Designing a helical minibinder for transcription elongation factor 1 homolog

How does a small protein grip a surface that mixes oily side chains with acidic and polar ones? Covering the oily patches is usually favorable, but any polar group cut off from water needs a new partner. That is the problem posed by this site on transcription elongation factor 1 homolog from Hamiltosporidium. Every structure and binding effect described here is a computational prediction, not a measurement.

Target sequence: MGRKKTRRSQIKTKKRSDRMENRFNCPECNNESVVKCKIEKSSRLGYAYCTLCEASYKCSVNNLSHPVDVYSSWIDNFNR

Starting binder sequence: MRALKQLFRLLPKRFAEDIEKQTDPEVLRMLREMLDRRFTKLYRMFKKYESEEAQRMARRVRKTYKKLARRLARKQS

Here is the predicted structure of the unmutated complex.
């Protein structure tokens, strides 16, 4: 259980933050990768929210909708 | 802007996947409406900035849209 094992554990933690394609940049605060998008299929609603400034958006979705479509709708509405 | 650049990185991939997967004519028609809407708005948002970079991005958006629209039209004929 040497020093090398500890460094590998730190590397694993970093890997989690690098794999989020469903994390997006906030149009309000401009921080990177702080927006999460969720789709609730049962209610046919999509949610986008910033984990830092708590800005949020909700819209209707369909069977073709992806998380990025919810985000795109938010950006469209934001830039009106 | 960062958000717009991220959208341009992700939207083409999202549509390319569905253009490949979907075969139902009604679904393809809906997909075309979504494509038109998303790319028209993305194009307009880049054009608003009027910077040299934003104008370059707007041209890339239009070019990418035309490519995807052609692929979708081929599946519909």
């Amino acid at each position: 259980m040497g020093r090398k094992k500890t460094r590998r554990s730190q590397i694993k933690t970093k890997k989690r933050s690098d794999r989020m394609e469903n994390r997006f940049n906030c149009p309000e605060c401009n921080n990177e990768s702080v927006v999460k998008c969720k789709i609730e299929k049962s209610s046919r609603l999509g949610y986008a929210y910033c984990t830092l400034c708590e800005a949020s958006y909700k819209c209707s979705v369909n069977n073709l909708s992806h998380p990025v479509d919810v985000y795109s709708s938010w950006i469209d509405n934001f830039n009106r | 802007m960062r958000a717009l650049k991220q959208l341009f990185r992700l939207l083409p991939k999202r549509f390319a996947e569905d253009i490949e997967k979907q075969t139902d004519p009604e679904v393809l028609r809906m997909l075309r409406e979504m494509l038109d809407r998303r790319f028209t708005k993305l194009y307009r948002m880049f054009k608003k900035y009027e910077s040299e970079e934003a104008q370059r991005m707007a041209r890339r958006v239009r070019k990418t849209y035309k490519k995807l629209a052609r692929r979708l039209a081929r599946k519909q004929s």

The 77-residue binder faces the target with its first and second helices. Each round alters the running best, and substitutions carry forward only when they improve on it.

Round 1: what happens with L7D and K13R in the binder's first helix?

Result: The pair scores far below the starting design. L7 lay against target Y71, S72 and I75, while K13 had no consistent partner. The variant cannot be placed reliably on the target. A charge in that largely nonpolar patch is a plausible cause, though this round cannot separate the substitutions.

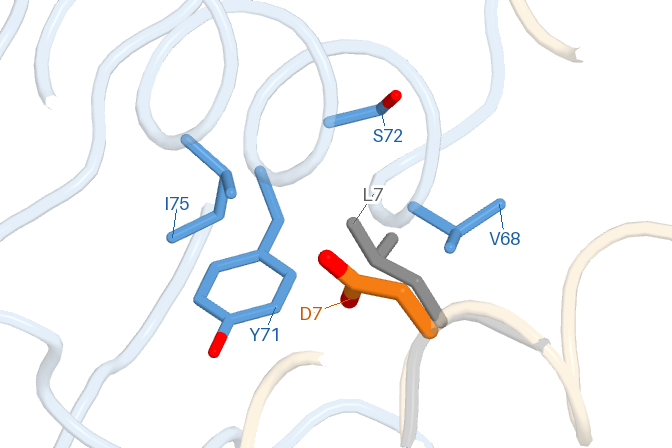
L7D laid onto the earlier pose, with the old side chain gray, the new one orange, and target V68, Y71, S72 and I75 blue. Dashes in these pictures mark polar contacts in a single prediction; only those that persist from model to model count as bonds in the text.

Round 2: how does the binder fare with R14H in the first helix and M45Y in the second?

Result: This is expected to reduce affinity. H14 still touches target H66 and V68, but lacks arginine's salt bridge to D69 and hydrogen bond to the L64 backbone. Y45 keeps methionine's contacts with target I75 and N79 and adds a hydrogen bond to D76, apparently too little to compensate.

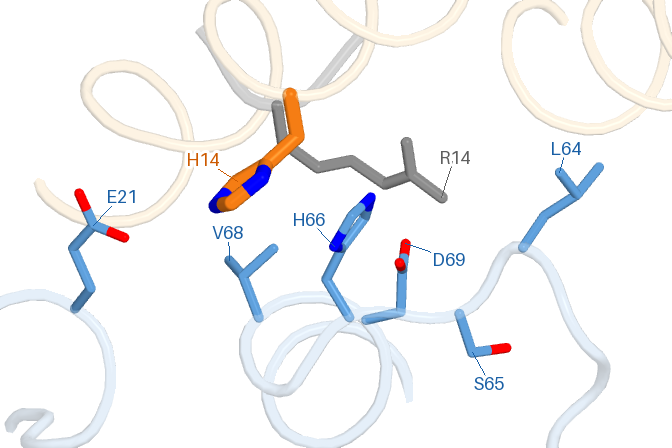
R14H with target L64, H66, V68 and D69.

Round 3: what about R14K?

Result: It scores about level with the running best, so arginine stays. Lysine reproduces both the salt bridge to target D69 and the bond to the L64 backbone, suggesting that either long, positive side chain serves here.

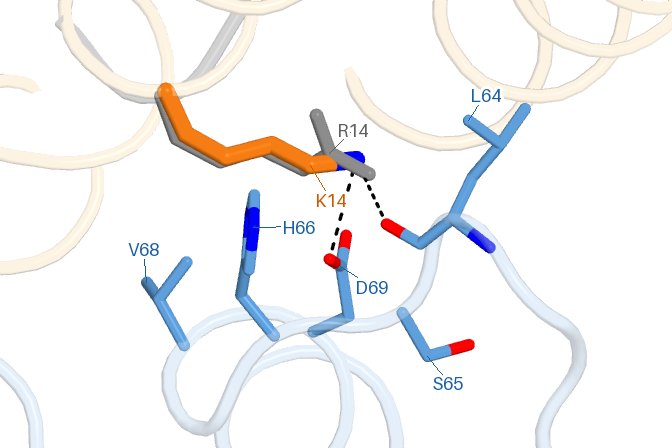
R14K beside target L64, H66, V68 and D69.

Round 4: what does K41L do in the second helix?

Result: Predicted affinity hardly moves, and lysine stays. Leucine rests against target D76 as lysine did, so this contact does not seem to depend on charge.

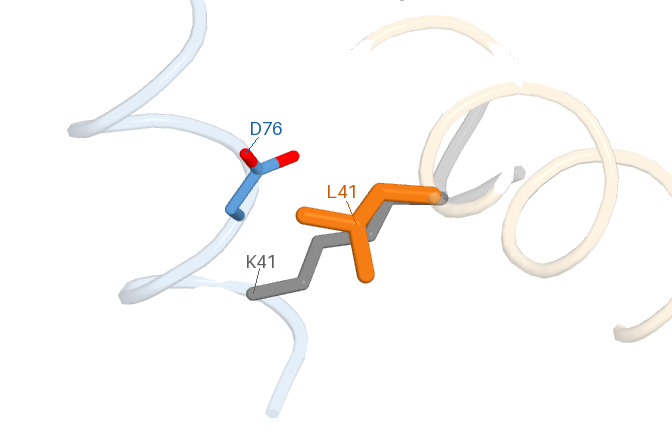
K41L next to target D76.

Round 5: and R38L, one turn away?

Result: A large reduction in affinity is expected. R38 formed a salt bridge with target D76, hydrogen-bonded to the D69 backbone and lay against S72. Leucine only grazes D69 and S72, and its short hydrocarbon side chain can replace neither polar link.

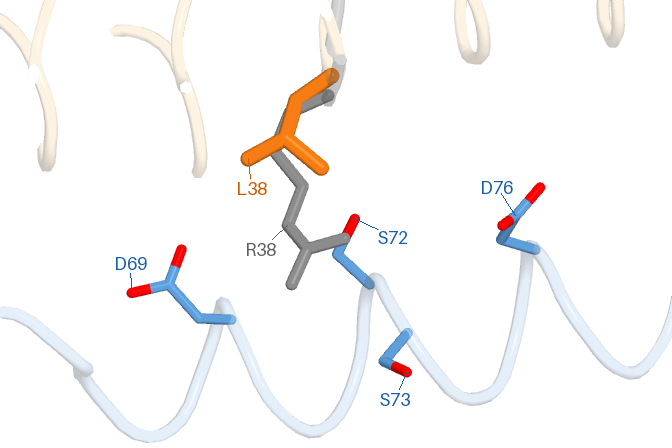
R38L with target D69, S72, S73 and D76.

Round 6: what follows from L7K?

Result: The variant falls far below the running best. Where leucine fitted against target Y71, S72 and I75, lysine yields no dependable bound arrangement. Together with round 1, this suggests that the patch tolerates neither sign of charge.

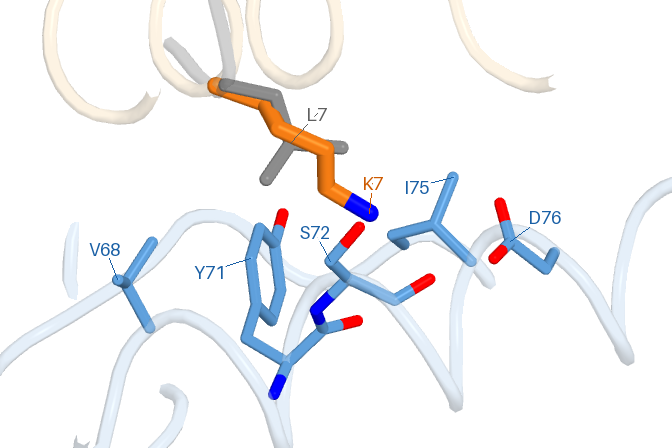
L7K laid onto the earlier pose, near target Y71, S72 and I75.

Round 7: how do R2E, near the start of the first helix, and R38Y perform together?

Result: They are expected to reduce affinity sharply. R2 had a salt bridge to target E32 and a hydrogen bond to the N30 backbone, whereas E2 merely brushes N25. Y38 touches target D69 but loses the bridge to D76. Either loss could contribute.

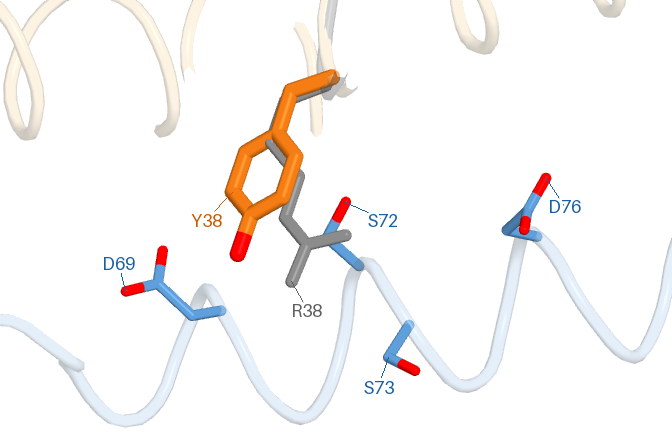
R38Y facing target D69, S72, S73 and D76.

Round 8: what about R2L alone?

Result: It scores much the same as the running best and is not kept. The links to target E32 and N30 go, but L2 meets target N25, and binder Q6 gains a hydrogen bond to that residue. These gains may offset the losses.

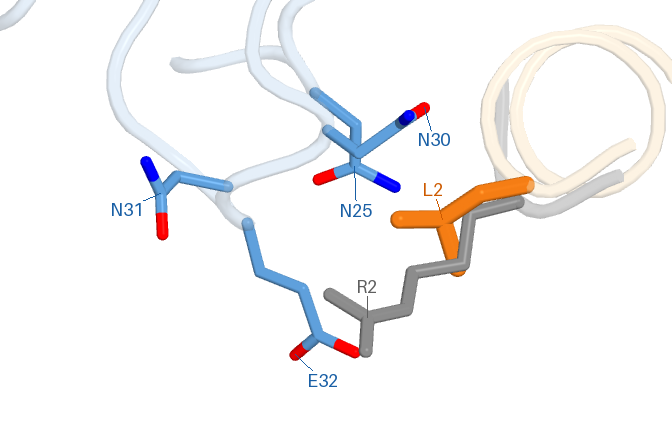
R2L with target N25, N30 and E32.

Round 9: what does D18L do farther along the first helix?

Result: It scores far below the running best. Aspartate hydrogen-bonded to target H66, while leucine only skims L64. Binder R14 also loses its close packing with target D69, so D18 may help position that arginine as well.

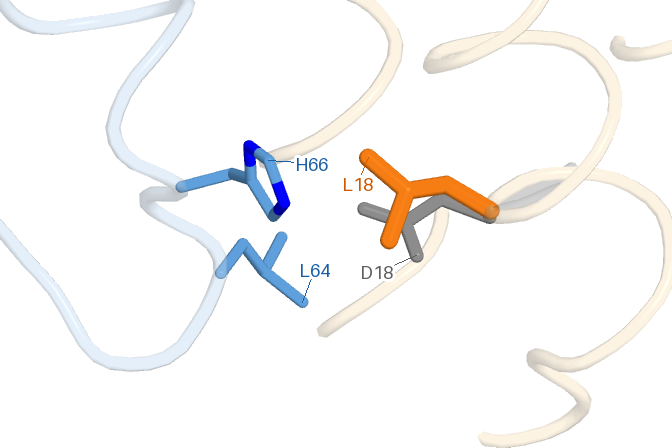
D18L near target L64 and H66.

Round 10: what happens with A3Y in the first helix?

Result: It is expected to enhance affinity and becomes the running best. Alanine scarcely reached target Y71 and I75. Tyrosine lays its ring against P27 and I75 and hydrogen-bonds to N79, apparently filling unused space.

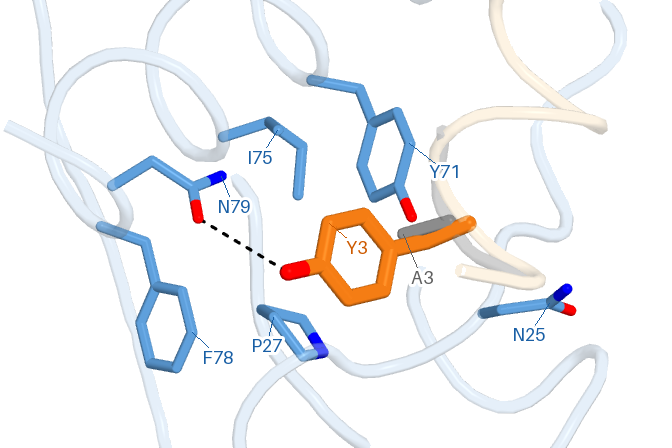
A3Y among target P27, I75, F78 and N79.

Round 11: how does K13R fare as a single substitution?

Result: It scores above the running best and is carried forward with Y3. Lysine had no lasting contact, and arginine only brushes target M20, so the contacts do not explain the gain. The outcome does point to L7D as the likelier problem in round 1.

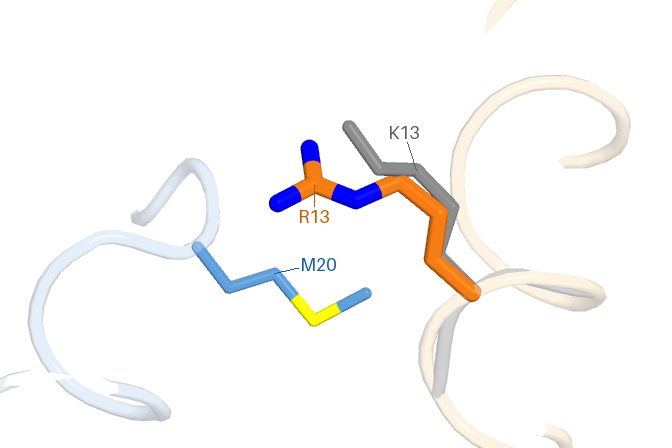
K13R near target M20, with the old binder laid onto the new pose.

Round 12: what comes of V27D in the second helix?

Result: Expected affinity is about unchanged, and valine stays. Both side chains touch target L64, which binder Q22 now also meets. Perhaps this position is exposed enough to keep a charge in water.

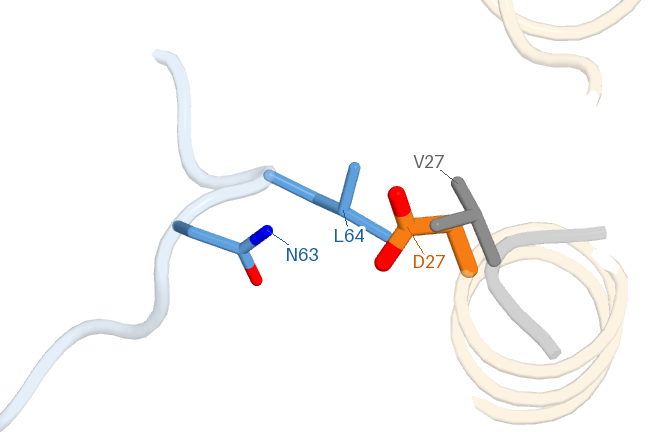
V27D beside target N63 and L64.

Round 13: what about L7Y with K41H?

Result: The pair scores far below the running best. Y7 hydrogen-bonds to target S72 but gives up Y71 and I75, while H41 keeps D76 and adds contact with I75, including a backbone hydrogen bond. Binder L10 and L11 lose target V68, and binder M34 loses target L64. The bulkier ring at position 7 may prise the surfaces apart, though it was not tested alone.

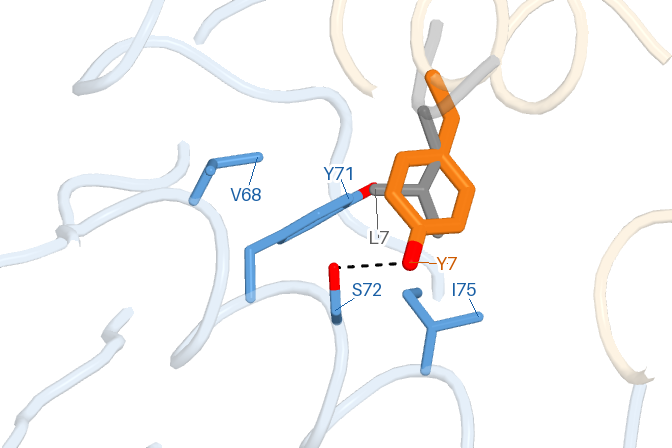
L7Y with target V68, Y71, S72 and I75.

Round 14: how does the first helix take R9N and R14M?

Result: Predicted affinity drops steeply. In the running best, R9 and R14 form salt bridges with target E21 and D69, respectively. With both neutralized, no trustworthy complex emerges, possibly because those charge pairs help orient the helix.

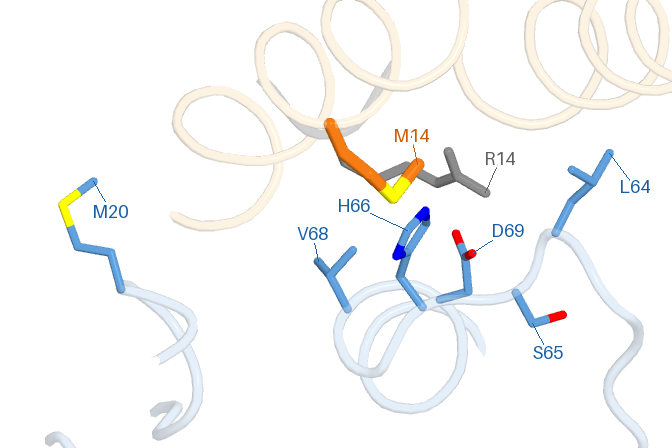
R14M with target M20, H66, V68 and D69.

Round 15: what does Y3L do?

Result: It is expected to reduce affinity greatly. In the running best, Y3 covers target P27, I75 and F78, whereas leucine reaches only N25 and P27. Binder M45 also loses target I75, and binder K48 its bond to the N79 backbone. A new bond from binder Q6 to target Y71 evidently cannot make up the difference.

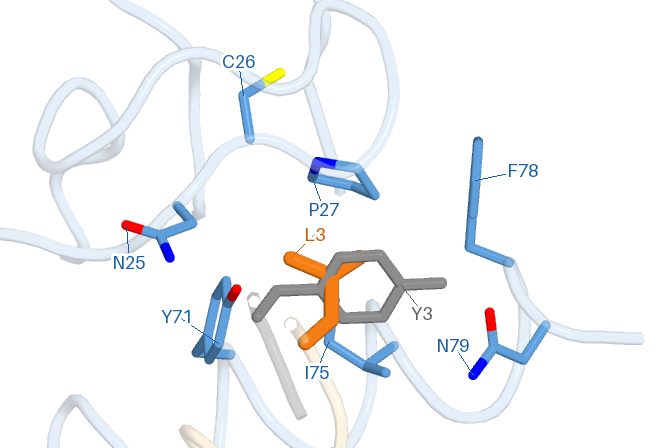
Y3L among target N25, P27, I75 and F78.

Round 16: what follows from M30Y and L31I in the second helix?

Result: Together they score below the running best. Y30 keeps methionine's contact with target L64 and adds a hydrogen bond to N62. However, position 31 loses its faint touch on L64, and binder M34 also leaves it. Poorer coverage of that leucine may outweigh the added bond.

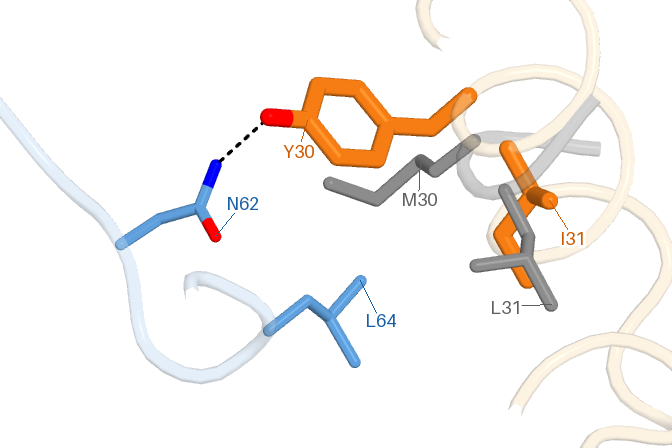
M30Y and L31I beside target N62 and L64.

Round 17: how does Y3W compare?

Result: It lands far below the running best. Tryptophan retains target P27 and I75 but misses F78. Hydrogen bonds from binder R38 to target S73 and from binder K48 to the target N79 backbone also disappear, suggesting that the larger ring shifts the fit.

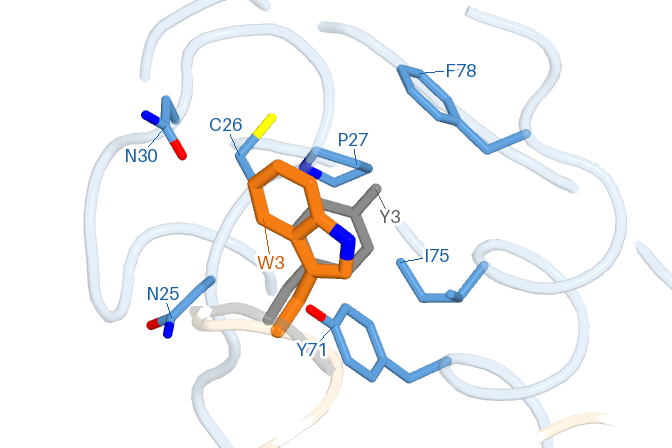
Y3W with target P27, I75 and F78.

Round 18: what happens with M45H and K48R in the second helix?

Result: The pair is expected to enhance affinity and joins the running best. H45 trades methionine's contact with target I75 for a hydrogen bond to D76, still touching N79. R48 keeps lysine's bond to the N79 backbone and also lies against that residue, though binder L7 loses target Y71. These side chains seem to suit the polar end of the target helix, but neither can be credited alone.

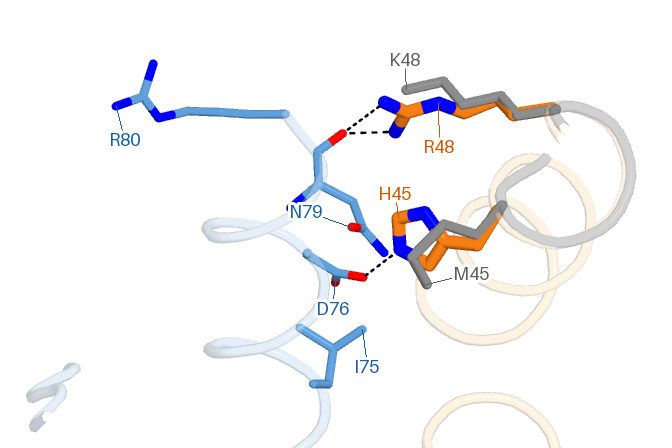
M45H and K48R with target I75, D76, N79 and R80.

Round 19: what about Y3W combined with H45T?

Result: This scores far below the running best. W3 keeps target P27 and I75 but lacks the F78 contact and N79 hydrogen bond that tyrosine makes in this design. The shorter T45 loses the bond to D76 and hardly reaches N79, and binder R48 no longer rests against N79. Round 17 suggests that tryptophan could explain much of the drop.

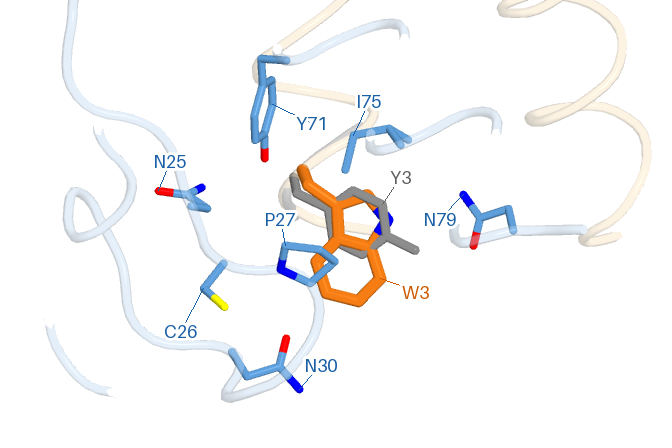
Y3W near target P27, I75 and N79.

The best design overall comes from round 18. It carries A3Y, K13R, M45H and K48R, scores far above the start, and has a confidently predicted interface.

Final binder sequence: MRYLKQLFRLLPRRFAEDIEKQTDPEVLRMLREMLDRRFTKLYRHFKRYESEEAQRMARRVRKTYKKLARRLARKQS

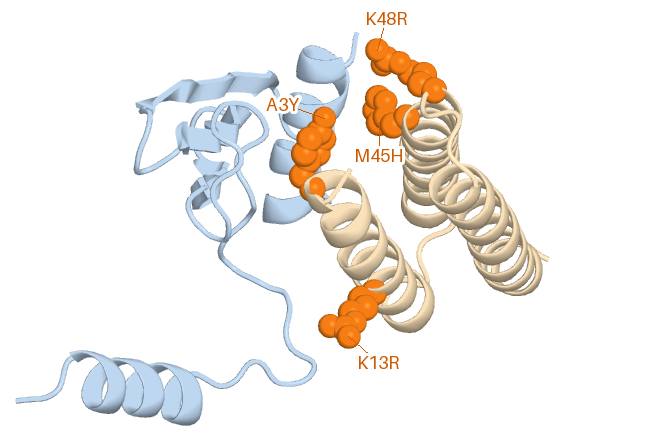
The final complex, with the target pale blue, the binder pale orange and side chains that differ from the start as orange spheres.

The predictions favor a closely fitted nonpolar center: binder L7 against target S72 and I75, binder L10 and L11 over target V68, and tyrosine at position 3 across target P27, I75 and F78. Around it, they favor a long positive side chain at position 14 for target D69, arginine at 38 for D69 and D76, and aspartate at 18 for H66. Binder H45 and R48 together suit target D76 and N79, and binder R13, which meets target M20 in the final model, also helps.

Binder positions 2, 27 and 41 each tolerate the single substitution tried there. The predictions argue against charge, and probably extra bulk, at position 7, against leucine or tryptophan at 3, and against replacing the polar side chains at 18 and 38 with leucine. They also suggest caution over any new hydrogen bond that comes at the cost of packing around target V68 or L64.